# Designing a Minibinder Against the DUF2894 Domain-Containing Protein of Lysobacter pythonis

Target sequence (possibly one domain of the full protein): MAVDPPGPTSQLLAALRGEMVRKVERTGNPRKAGKARTVALGHDRQALRNELTEIARQADLADEGSQRMARRRMVRAMLLWEFGPELREHAEWRPMLEAITQALEGSPLHLAAFSLLIDKLRKQD

Starting binder sequence: NPPAILKALAGILGEEEFIELLIELLIKEAGDILIILVFKLKKKRIRKKGKKEGKSKEEVEKEIKHADEEEKEMLEANRN

The predicted pose of the binder on its target:
């Protein structure tokens, strides 16, 4: 699979992660952000997958309220994994999580994406 | 058809790759909200560190202004 050049979303993600990692660099060892990011932030892909799988298994596919809760929990897990648990310490965290979840629910593409993820994770059983 | 393309990708990609795709889609959709929150955090850190280190109000506000300029640049880039 060929490596594509980074798109605007990937550049945004890298920039946001750089802002979070800068705090670590200022208080500790001045290492490259990329390497420190992987270790210092506890960026464990398997742990994220396991958490999302548990959310998917608990979801009731016949209940819209249960599916909405699963989406919110998955969004929460993804954001904390990507930017670190420090986000939870701020008063804006909960309103921001709700706003992001609502924005995704207004998008048929994103709703389909979460439904496909839930199906995919449940099938690995 | 975007949903059909997404379904095809779900069949081709492994779980971790599909999760990362969804994170990118999340960031694309909520990018402005995320930028605003991250910069609120950065400005809070600047003020807290400035107070701890005894920086003048002018030094702290200069750092805040630079952060505001960075935030503006990121918001503009996210629109494109």
């Amino acid at each position: 699979m060929a490596v594509d050049p980074p798109g605007p979303t990937s550049q945004l993600l890298a920039a946001l992660r750089g802002e979070m990692v800068r705090k670590v660099e200022r208080t500790g060892n001045p290492r490259k952000a990329g390497k420190a990011r992987t270790v210092a932030l506890g960026h464990d892909r398997q742990a994220l997958r396991n958490e999302l799988t548990e959310i998917a298994r608990q979801a009731d596919l016949a209940d819209e309220g249960s599916q909405r809760m699963a989406r919110r929990r998955m969004v929460r897990a993804m954001l904390l994994w990507e930017f670190g648990p420090e986000l939870r310490e701020h008063a804006e965290w909960r309103p921001m999580l709700e706003a992001i979840t609502q924005a995704l629910e207004g998008s048929p593409l994103h709703l389909a994406a979460f439904s496909l993820l839930i199906d995919k994770l449940r099938k690995q059983d | 058809n975007p949903p059909a393309i997404l379904k095809a990708l779900a069949g081709i990609l492994g779980e971790e790759e599909f999760i990362e795709l969804l994170i990118e889609l999340l960031i694309k959709e909520a990018g402005d909200i995320l930028i605003i929150l991250v910069f609120k955090l950065k400005k809070k850190r600047i003020r807290k560190k400035g107070k701890k280190e005894g920086k003048s109000k002018e030094e702290v506000e200069k750092e805040i202004k630079h952060a505001d300029e960075e935030e503006k640049e990121m918001l503009e880039a996210n629109r494109n």

Nobody has measured binding here; the structures and the effects described all come from a structure prediction model.

## Glu16Gln, Ile19Gln, Asn78Leu

Is it true that combining Glu16Gln, Ile19Gln and Asn78Leu would leave binding to the target unaffected?

Result: No, binding is predicted to drop sharply, so the reference (the best design so far) remains the starting binder. In it, Glu16 on helix 2 lies against the target's Arg45, and Ile19, one turn along, nestles among the target's Leu48, Arg49 and Leu52. Asn78 on helix 4 only grazes the target's Leu12. The model offers no trustworthy placement for the variant, so there are no new contacts to read. A likely contributor is Gln19, whose polar end suits a leucine-lined site poorly, but the three substitutions are not separated.

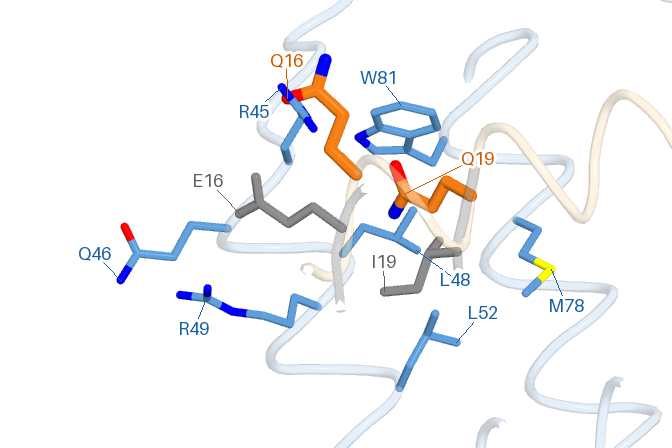
Glu16Gln and Ile19Gln, with the variant superimposed on the earlier design's pose: old side chains are gray, new ones orange, and the target's residues, including Arg45, Leu48, Arg49 and Leu52, blue. Only one of the repeated predictions is pictured each time, with dashes for its possible hydrogen bonds; the text counts only contacts that most of the models share.

## Glu16Arg, Ile35Val, Lys42Arg

Quick sanity check on Glu16Arg, Ile35Val and Lys42Arg together: gain, loss, or wash?

Result: Loss, and a large one by prediction; the reference is unchanged. Glu16 sits beside the target's Arg45, Ile35 on helix 3 touches the target's Leu12, and Lys42 on the same helix forms a salt bridge with the target's Glu19. No reliable docked arrangement emerges for the variant. Glu16Arg is a reasonable suspect, since it sets positive charge against positive charge, while the other two substitutions are milder in character.

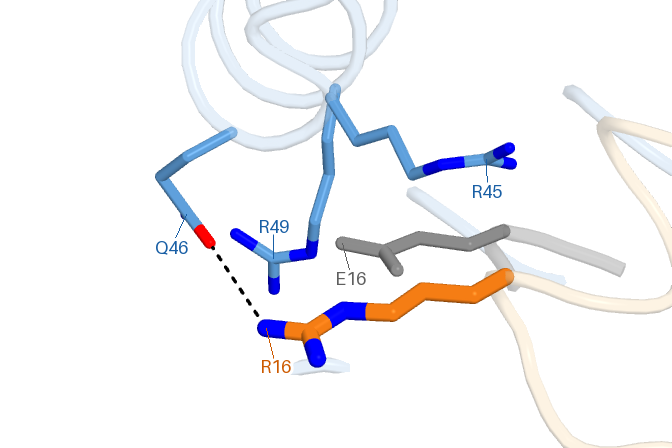
Glu16Arg beside the target's Arg45, Gln46 and Arg49.

## Leu25Trp, Leu26Asn, Lys28Glu

Would the variant with Leu25Trp, Leu26Asn and Lys28Glu hurt the binder's grip on the target?

Result: Yes, it is predicted to weaken binding greatly, and the reference stands. All three positions are on helix 2. The backbone of Leu25 hydrogen-bonds to the target's His110, Leu26 is buried against the target's Val75, Leu79 and Leu104, and Lys28 makes only slight contact with the target's Thr9. The model cannot place the variant with confidence. The polar Asn26 probably fits that greasy pocket badly, though Trp25 and Glu28 may share the blame.

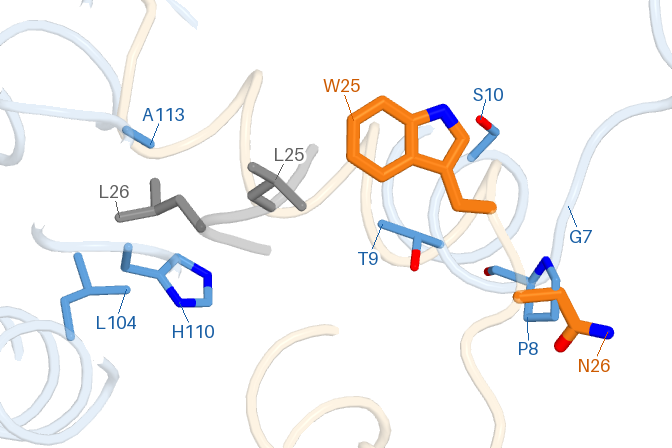
Leu25Trp and Leu26Asn, with the variant superimposed on the earlier design's pose, near the target's Thr9, Leu104, His110 and Ala113.

## Ala30Asp, Lys49Asn

Determine whether binding rises after Ala30Asp and Lys49Asn.

Result: No, it falls far below the reference in the model's estimate, and neither substitution is kept. Ala30, near the end of helix 2, rests on the target's Ile100. Lys49 on helix 3 has no lasting contact to lose. The variant yields no dependable interface. Asp30 would put a charge against an isoleucine, which is a plausible cause, but the pair is only tested together.

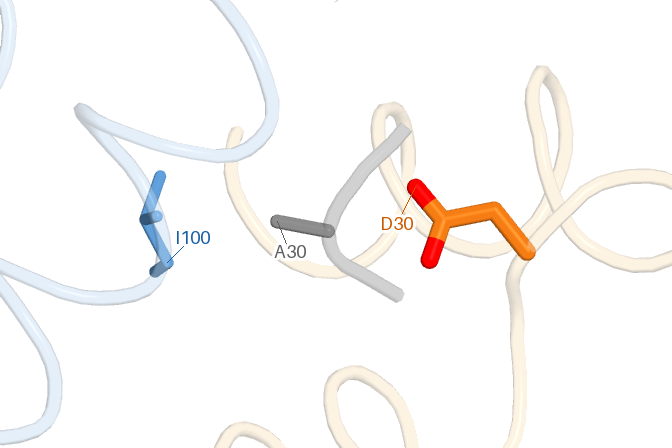
Ala30Asp, with the variant superimposed on the earlier design's pose, next to the target's Ile100.

## Leu6Gln, Lys28Gln, Leu34Pro

Is it true that Leu6Gln, Lys28Gln and Leu34Pro would leave binding to the target unaffected?

Result: No, binding is expected to drop heavily, and the reference does not change. Leu6 on helix 1 contacts the target's Leu109, Ala113 and Leu116; Leu34 on helix 3 contacts the target's Leu79, Met96 and Ile100. Lys28 has little to do at the interface. Once again the model finds no arrangement it trusts. Two leucines that meet hydrophobic target residues disappear at once, which may be reason enough, but their shares cannot be told apart.

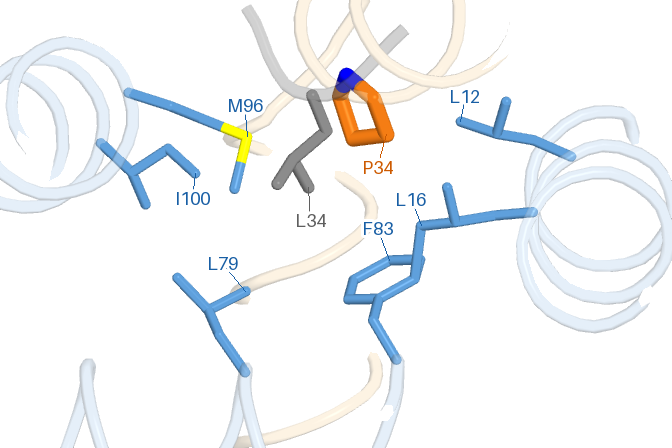
Leu34Pro among the target's Leu79, Phe83, Met96 and Ile100.

## Leu25Ile, Ile33Pro, Glu70Lys

Quick sanity check on Leu25Ile, Ile33Pro and Glu70Lys: gain, loss, or wash?

Result: Wash; predicted binding is about level, so the reference is retained. Ile25 now lies against the target's His110, where Leu25 had a backbone hydrogen bond. Pro33 loses Ile33's contacts with the target's Met96, Ala99 and Ile100. Lys70 on helix 4 makes no durable contact, but the binder's Glu70 no longer sits near the target's like-charged Glu19. The whole binder also moves: Ile27 and Ile35 let go of the target's Leu12, while Val38 reaches the target's Phe83. With that movement, the balance cannot be assigned to any one substitution.

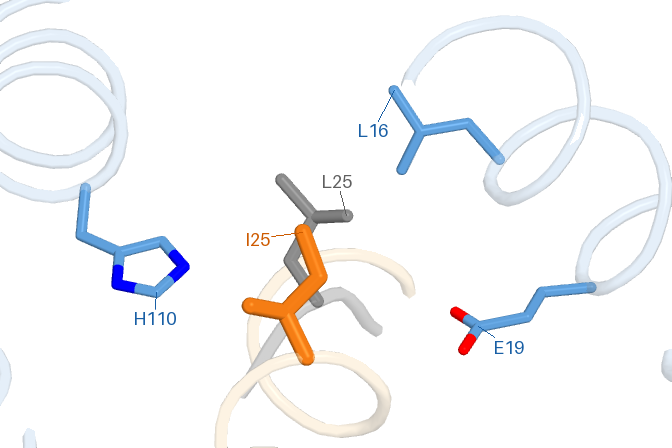
Leu25Ile near the target's Leu16, Glu19 and His110, with the old binder superimposed on the new pose.

## Leu26Arg, Lys44Arg, Glu70Gly

Would the variant with Leu26Arg, Lys44Arg and Glu70Gly hurt the binder's grip on the target?

Result: Yes, the prediction is a much weaker binder, and the reference holds. Leu26 fills a space formed by the target's Val75, Leu79 and Leu104. Lys44 has no settled partner, and Glu70 lies near the target's Glu19. The variant has no credible docked position. Placing a charged Arg26 in hydrophobic surroundings is the likeliest problem, though the trio is not dissected.

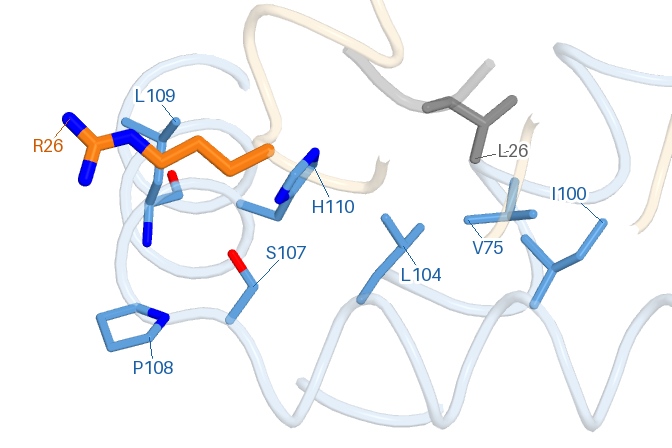
Leu26Arg, with the variant superimposed on the earlier design's pose, near the target's Val75, Ile100, Leu104 and His110.

## Leu37Phe, Leu41Val

Determine whether binding rises after Leu37Phe and Leu41Val.

Result: Yes, it rises in the model, and both substitutions are carried into a new reference. On helix 3, Leu37 meets only the target's Met96. Phe37 keeps that contact and adds the target's Leu87, His90, Glu92 and Trp93. Val41 holds on to the target's Met20 and His90, just as Leu41 did. Elsewhere, the binder's Met74 gains the target's Leu12. The larger aromatic ring at 37 plausibly helps by covering more surface, but the pair is tested as one.

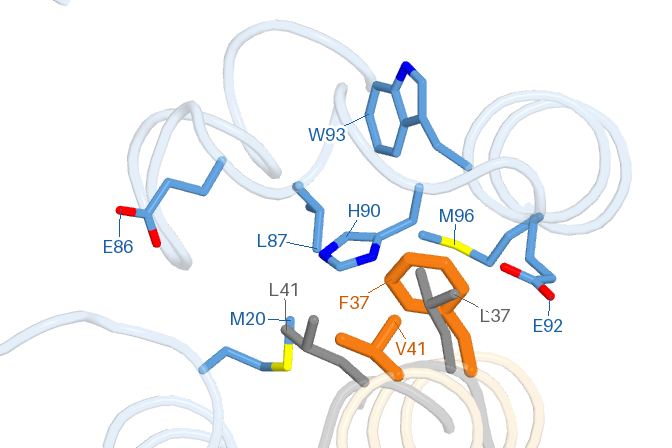
Leu37Phe and Leu41Val near the target's Met20, Leu87, His90, Trp93 and Met96.

## Phe18Val, Ile19Leu, Ile33Met

Is it true that Phe18Val, Ile19Leu and Ile33Met would leave binding to the target unaffected?

Result: No, binding is predicted to drop steeply, and the reference keeps its original residues here. Val18 still touches the target's Leu116, Leu117 and Lys120, as Phe18 does. Leu19 gives up the target's Arg49 and Leu117 but picks up Arg45 and Met78. Met33 loses the target's Met96. Away from these sites, the binder's Lys7 and Leu22 each lose a contact, while Leu25, Lys40 and Met74 each gain one. Such modest changes do not account for so large a fall.

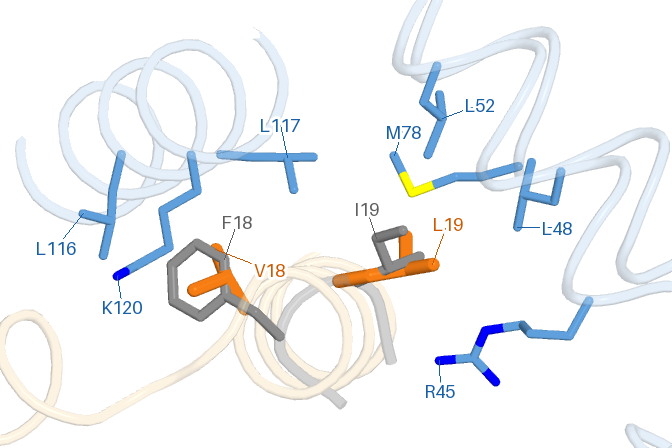
Phe18Val and Ile19Leu near the target's Arg45, Leu48, Met78, Leu116 and Lys120.

## Ile33Gln, Asn78His

Quick sanity check on Ile33Gln with Asn78His: gain, loss, or wash?

Result: Loss, a clear one by prediction, so the reference stays put. Ile33, at the start of helix 3, touches the target's Met96, Ala99 and Ile100; Gln33 keeps only Ile100. On helix 4, His78 settles against the target's Leu12, which Asn78 scarcely reaches. The reduced contact at 33 may matter more than the small gain at 78, but the contacts alone do not prove it.

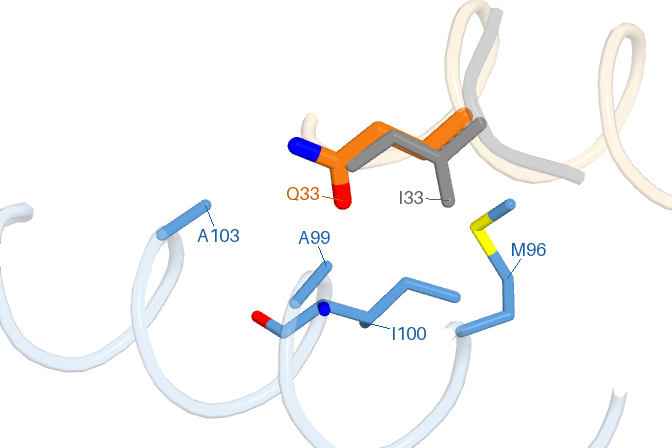
Ile33Gln near the target's Met96, Ala99, Ile100 and Ala103.

## Glu15Gln, Glu16Arg

Would the variant with Glu15Gln and Glu16Arg hurt the binder's grip on the target?

Result: Yes, it is predicted to weaken binding severely, and the reference is untouched. In the reference, Glu15 forms a salt bridge with the target's Arg49, and Glu16 forms them with both Arg45 and Arg49. Gln15 ends up without a lasting partner, and Arg16 only skims the target's Val3 and Arg45. The backbone hydrogen bonds from the binder's Ala10 and Leu13 to the target's Lys120 vanish too. Removing negative charge that faces two arginines is the probable cause.

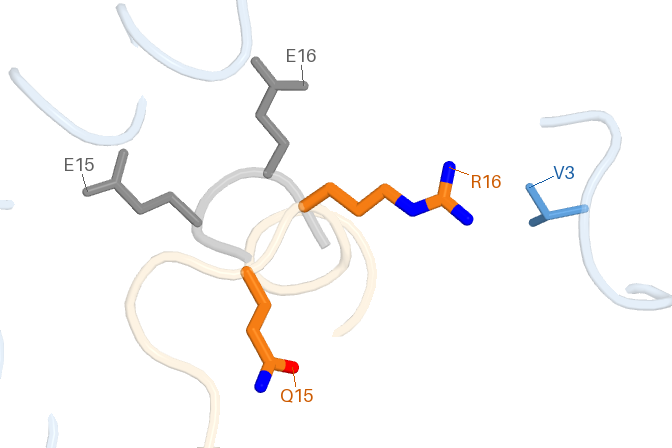
Glu15Gln and Glu16Arg near the target's Val3, with the old binder superimposed on the new pose.

## Ala10Val, Glu20Asn, Ile23Gln

Determine whether binding rises after Ala10Val, Glu20Asn and Ile23Gln.

Result: No, it falls by a plain margin in the prediction, and none of the three is adopted. Val10 touches the target's Leu116, but the backbone hydrogen bond from Ala10 to the target's Lys120 is gone. Asn20 keeps a hydrogen bond to the target's Arg45 in place of Glu20's salt bridge. Gln23 trades the target's Trp81 for Leu13 and a hydrogen bond to Glu82, while keeping Met78. Losing the charge pairing at 20 may contribute, though the grouping hides its share.

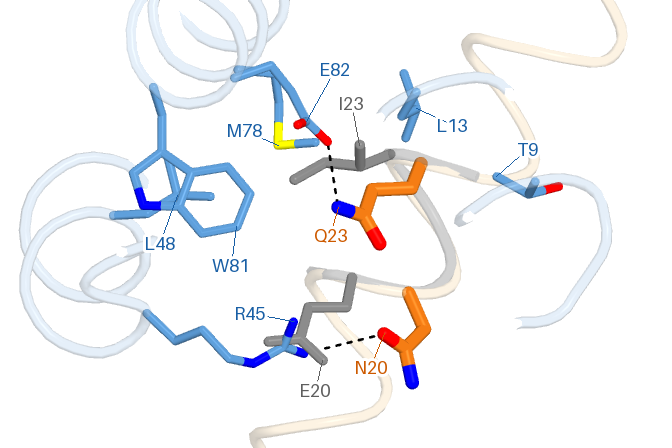
Glu20Asn and Ile23Gln near the target's Leu13, Arg45, Met78, Trp81 and Glu82.

## Leu13Phe, Glu24Trp, Leu25Phe

Is it true that Leu13Phe, Glu24Trp and Leu25Phe would leave binding to the target unaffected?

Result: No, binding is predicted to drop by a wide margin, and the reference remains as it is. Phe13, in the loop after helix 1, lies against the target's Lys120 but loses Leu13's backbone hydrogen bond to it. Trp24 hardly meets the target's Thr9, which Glu24 had covered. Phe25 contacts the target's His110 without the earlier backbone hydrogen bond. Nearby, the binder's Glu15 loses its salt bridge with the target's Arg49. Three bulky rings may simply be hard to accommodate, but which one matters most is unclear.

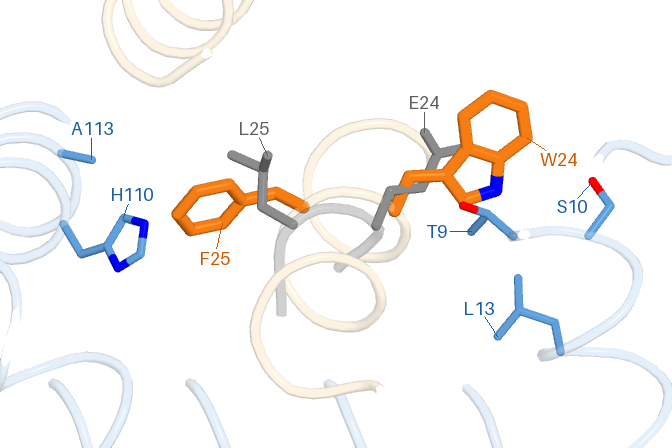
Glu24Trp and Leu25Phe near the target's Thr9, Ser10, His110 and Ala113.

## Ile33Arg, Lys49Glu, Glu70Lys

Quick sanity check on Ile33Arg, Lys49Glu and Glu70Lys: gain, loss, or wash?

Result: Gain, by prediction, and all three join the reference alongside Phe37 and Val41. Glu49 forms a salt bridge with the target's Arg22, where Lys49 had no partner. Lys70 forms one with the target's Glu19, replacing the unfavorable closeness of two acids. Arg33 keeps only the target's Ile100 from Ile33's three contacts. The new opposite-charge pairs are the likely source of the benefit, though the three substitutions arrive together.

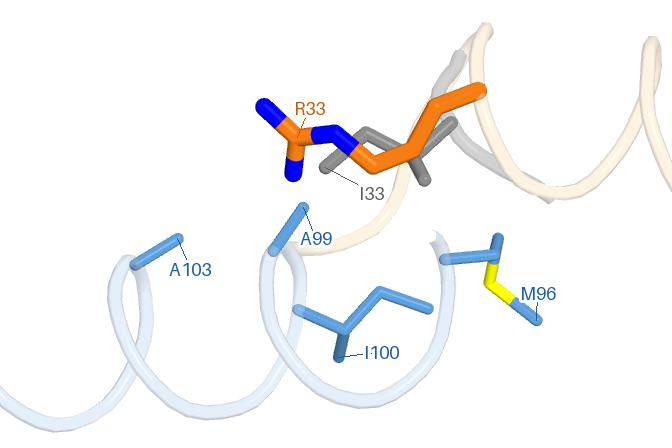
Ile33Arg near the target's Met96, Ala99, Ile100 and Ala103.

## Leu22Val, Glu29Ala, Ala77Leu

Would the variant with Leu22Val, Glu29Ala and Ala77Leu hurt the binder's grip on the target?

Result: No, it is predicted to improve it, and the reference now includes all three. On helix 2, Val22 keeps the target's Met78 and Leu117 and exchanges Ala113 for Phe114. Ala29 still touches the target's Leu104 and His110, losing only Ala103. On helix 4, Leu77 reaches the target's Leu12, where Ala77 touched nothing for long. That added hydrophobic contact may help, but no single substitution can claim the gain.

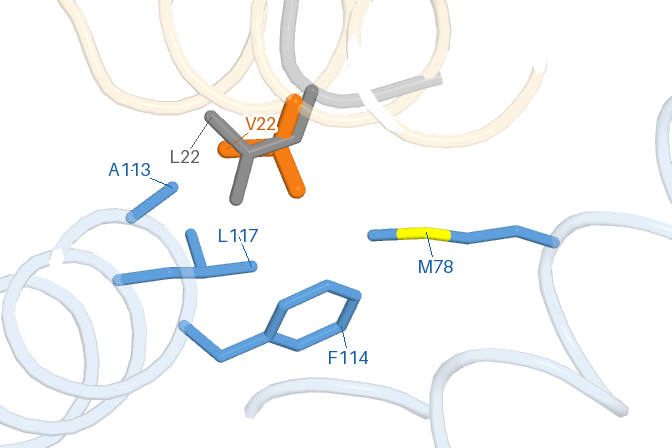
Leu22Val near the target's Met78, Ala113, Phe114 and Leu117.

## Lys7Ala, Glu16Asp, Leu25Glu

Determine whether binding rises after Lys7Ala, Glu16Asp and Leu25Glu.

Result: No, it stays roughly flat in the model, so the reference is kept. Ala7 still touches the target's Leu116. Asp16 forms a salt bridge with the target's Arg49, where Glu16 lies against Arg45. Glu25 hydrogen-bonds to the target's His110 and also touches Ala113. Asp16 retains the negative charge, which may be why this change at 16 is tolerated.

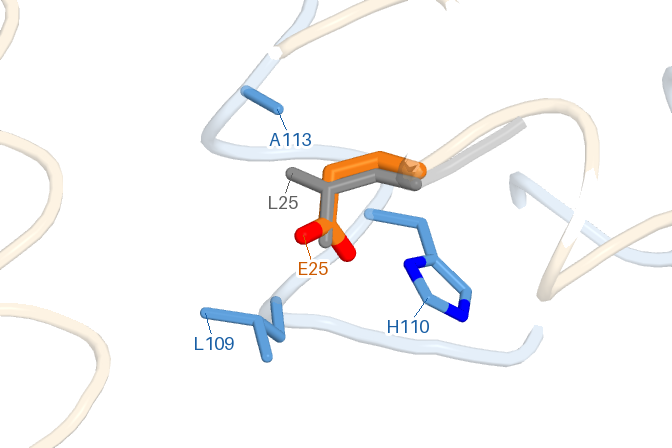
Leu25Glu near the target's Leu109, His110 and Ala113.

## Pro3Ser, Leu26Lys, Lys40Phe

Is it true that Pro3Ser, Leu26Lys and Lys40Phe would leave binding to the target unaffected?

Result: No, binding is predicted to drop dramatically, and the reference is preserved. Pro3 barely meets the target's Leu109. Leu26 sits among the target's Val75, Met78 and Leu79, and Lys40 on helix 3 forms a salt bridge with the target's Glu92. The model has no convincing position for the variant. A charged Lys26 in a hydrophobic site and a lost charge pair at 40 are both plausible causes, and they are not separated.

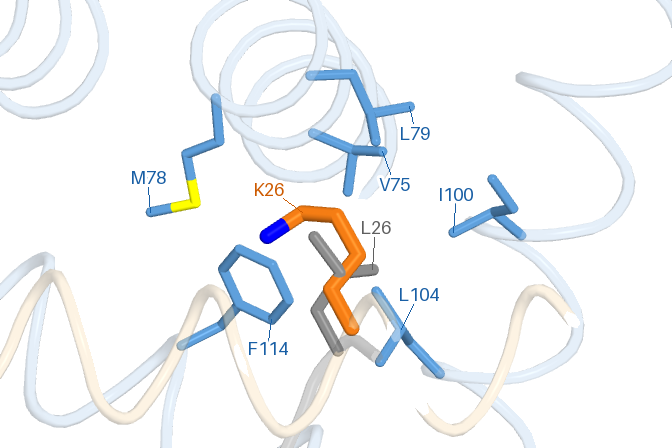
Leu26Lys near the target's Val75, Met78, Leu79 and Leu104.

## Phe18Trp, Lys42Tyr

Quick sanity check on Phe18Trp with Lys42Tyr: gain, loss, or wash?

Result: Loss, and a large one by prediction; the reference stays in place. Trp18 keeps the target's Leu117, gains Leu52, and gives up Leu116 and Lys120. Tyr42 turns to the target's Leu16 and Met20, abandoning Lys42's salt bridge with Glu19. The binder also resettles on the target, costing the backbone hydrogen bond from its Leu13 to the target's Lys120. Losing the charge pair at 42 is a likely factor, but Trp18 may matter as well.

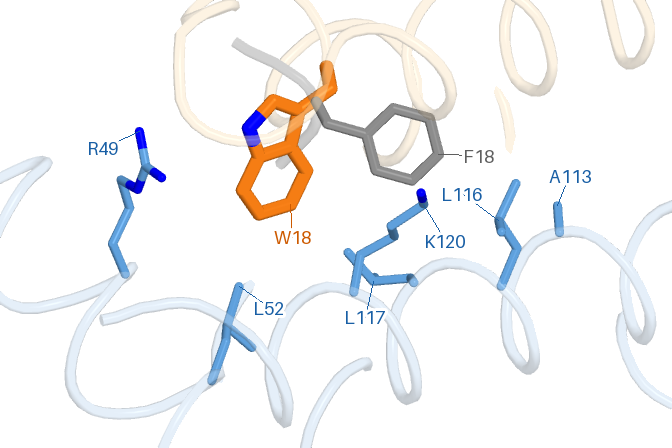
Phe18Trp near the target's Leu52, Leu116, Leu117 and Lys120.

## The Best Design

The best design is the one reached with Leu22Val, Glu29Ala and Ala77Leu. It also carries Leu37Phe, Leu41Val, Ile33Arg, Lys49Glu and Glu70Lys, and it is predicted to bind far better than the starting binder.

Final binder sequence: NPPAILKALAGILGEEEFIELVIELLIKAAGDRLIIFVFKVKKKRIRKEGKKEGKSKEEVEKEIKHADEKEKEMLELNRN

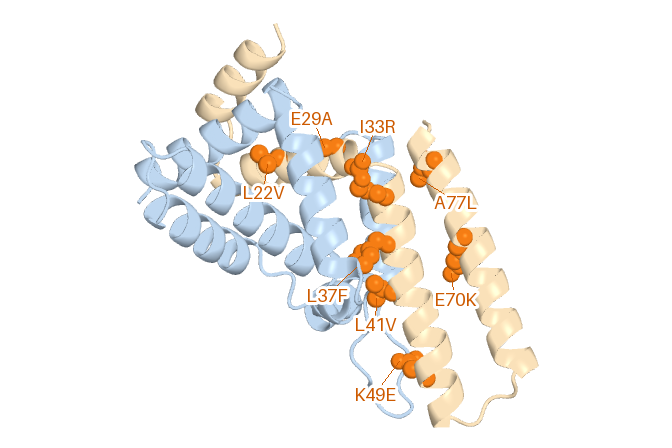
The whole final complex, with the target in pale blue, the binder in pale orange, and the side chains that differ from the start shown as orange spheres.

## What This Target Wants From a Binder

The predictions favor a hydrophobic core on helix 2, flanked by matched charges. Position 26 gives the most consistent lesson: Asn, Arg and Lys all appear in heavily weakened designs, so leucine facing the target's Val75 and Leu79 looks worth keeping. Phe18 and Ile19 also seem best left alone, although every change there came with others. Small Ala30 suits the target's Ile100, and Asp is a doubtful replacement.

Near the target's Arg45 and Arg49, the predictions favor acids at 15, 16 and 20. At 16, Asp is tolerated, while Gln and Arg appear only in designs that lose badly. Toward the target's acidic residues, they favor lysine at 40 and 42, facing Glu92 and Glu19. Glu49 facing the target's Arg22 and Lys70 facing Glu19 extend the same pattern.

On helix 3, a broad aromatic at 37 looks useful against the target's His90, Trp93 and Met96, with valine at 41 beside it. Leucine at 77 adds contact with the target's Leu12.

Some positions are more forgiving. Position 25 accepts Ile or Glu without predicted cost, whereas Trp and Phe appear only in weakened designs. Position 33 gives mixed results that depend on its companions.

What the predictions advise against is polar or charged side chains in the leucine-rich sites, and like charges facing each other. Since nearly every design changes several residues at once, single substitutions would be the natural way to test each of these lessons.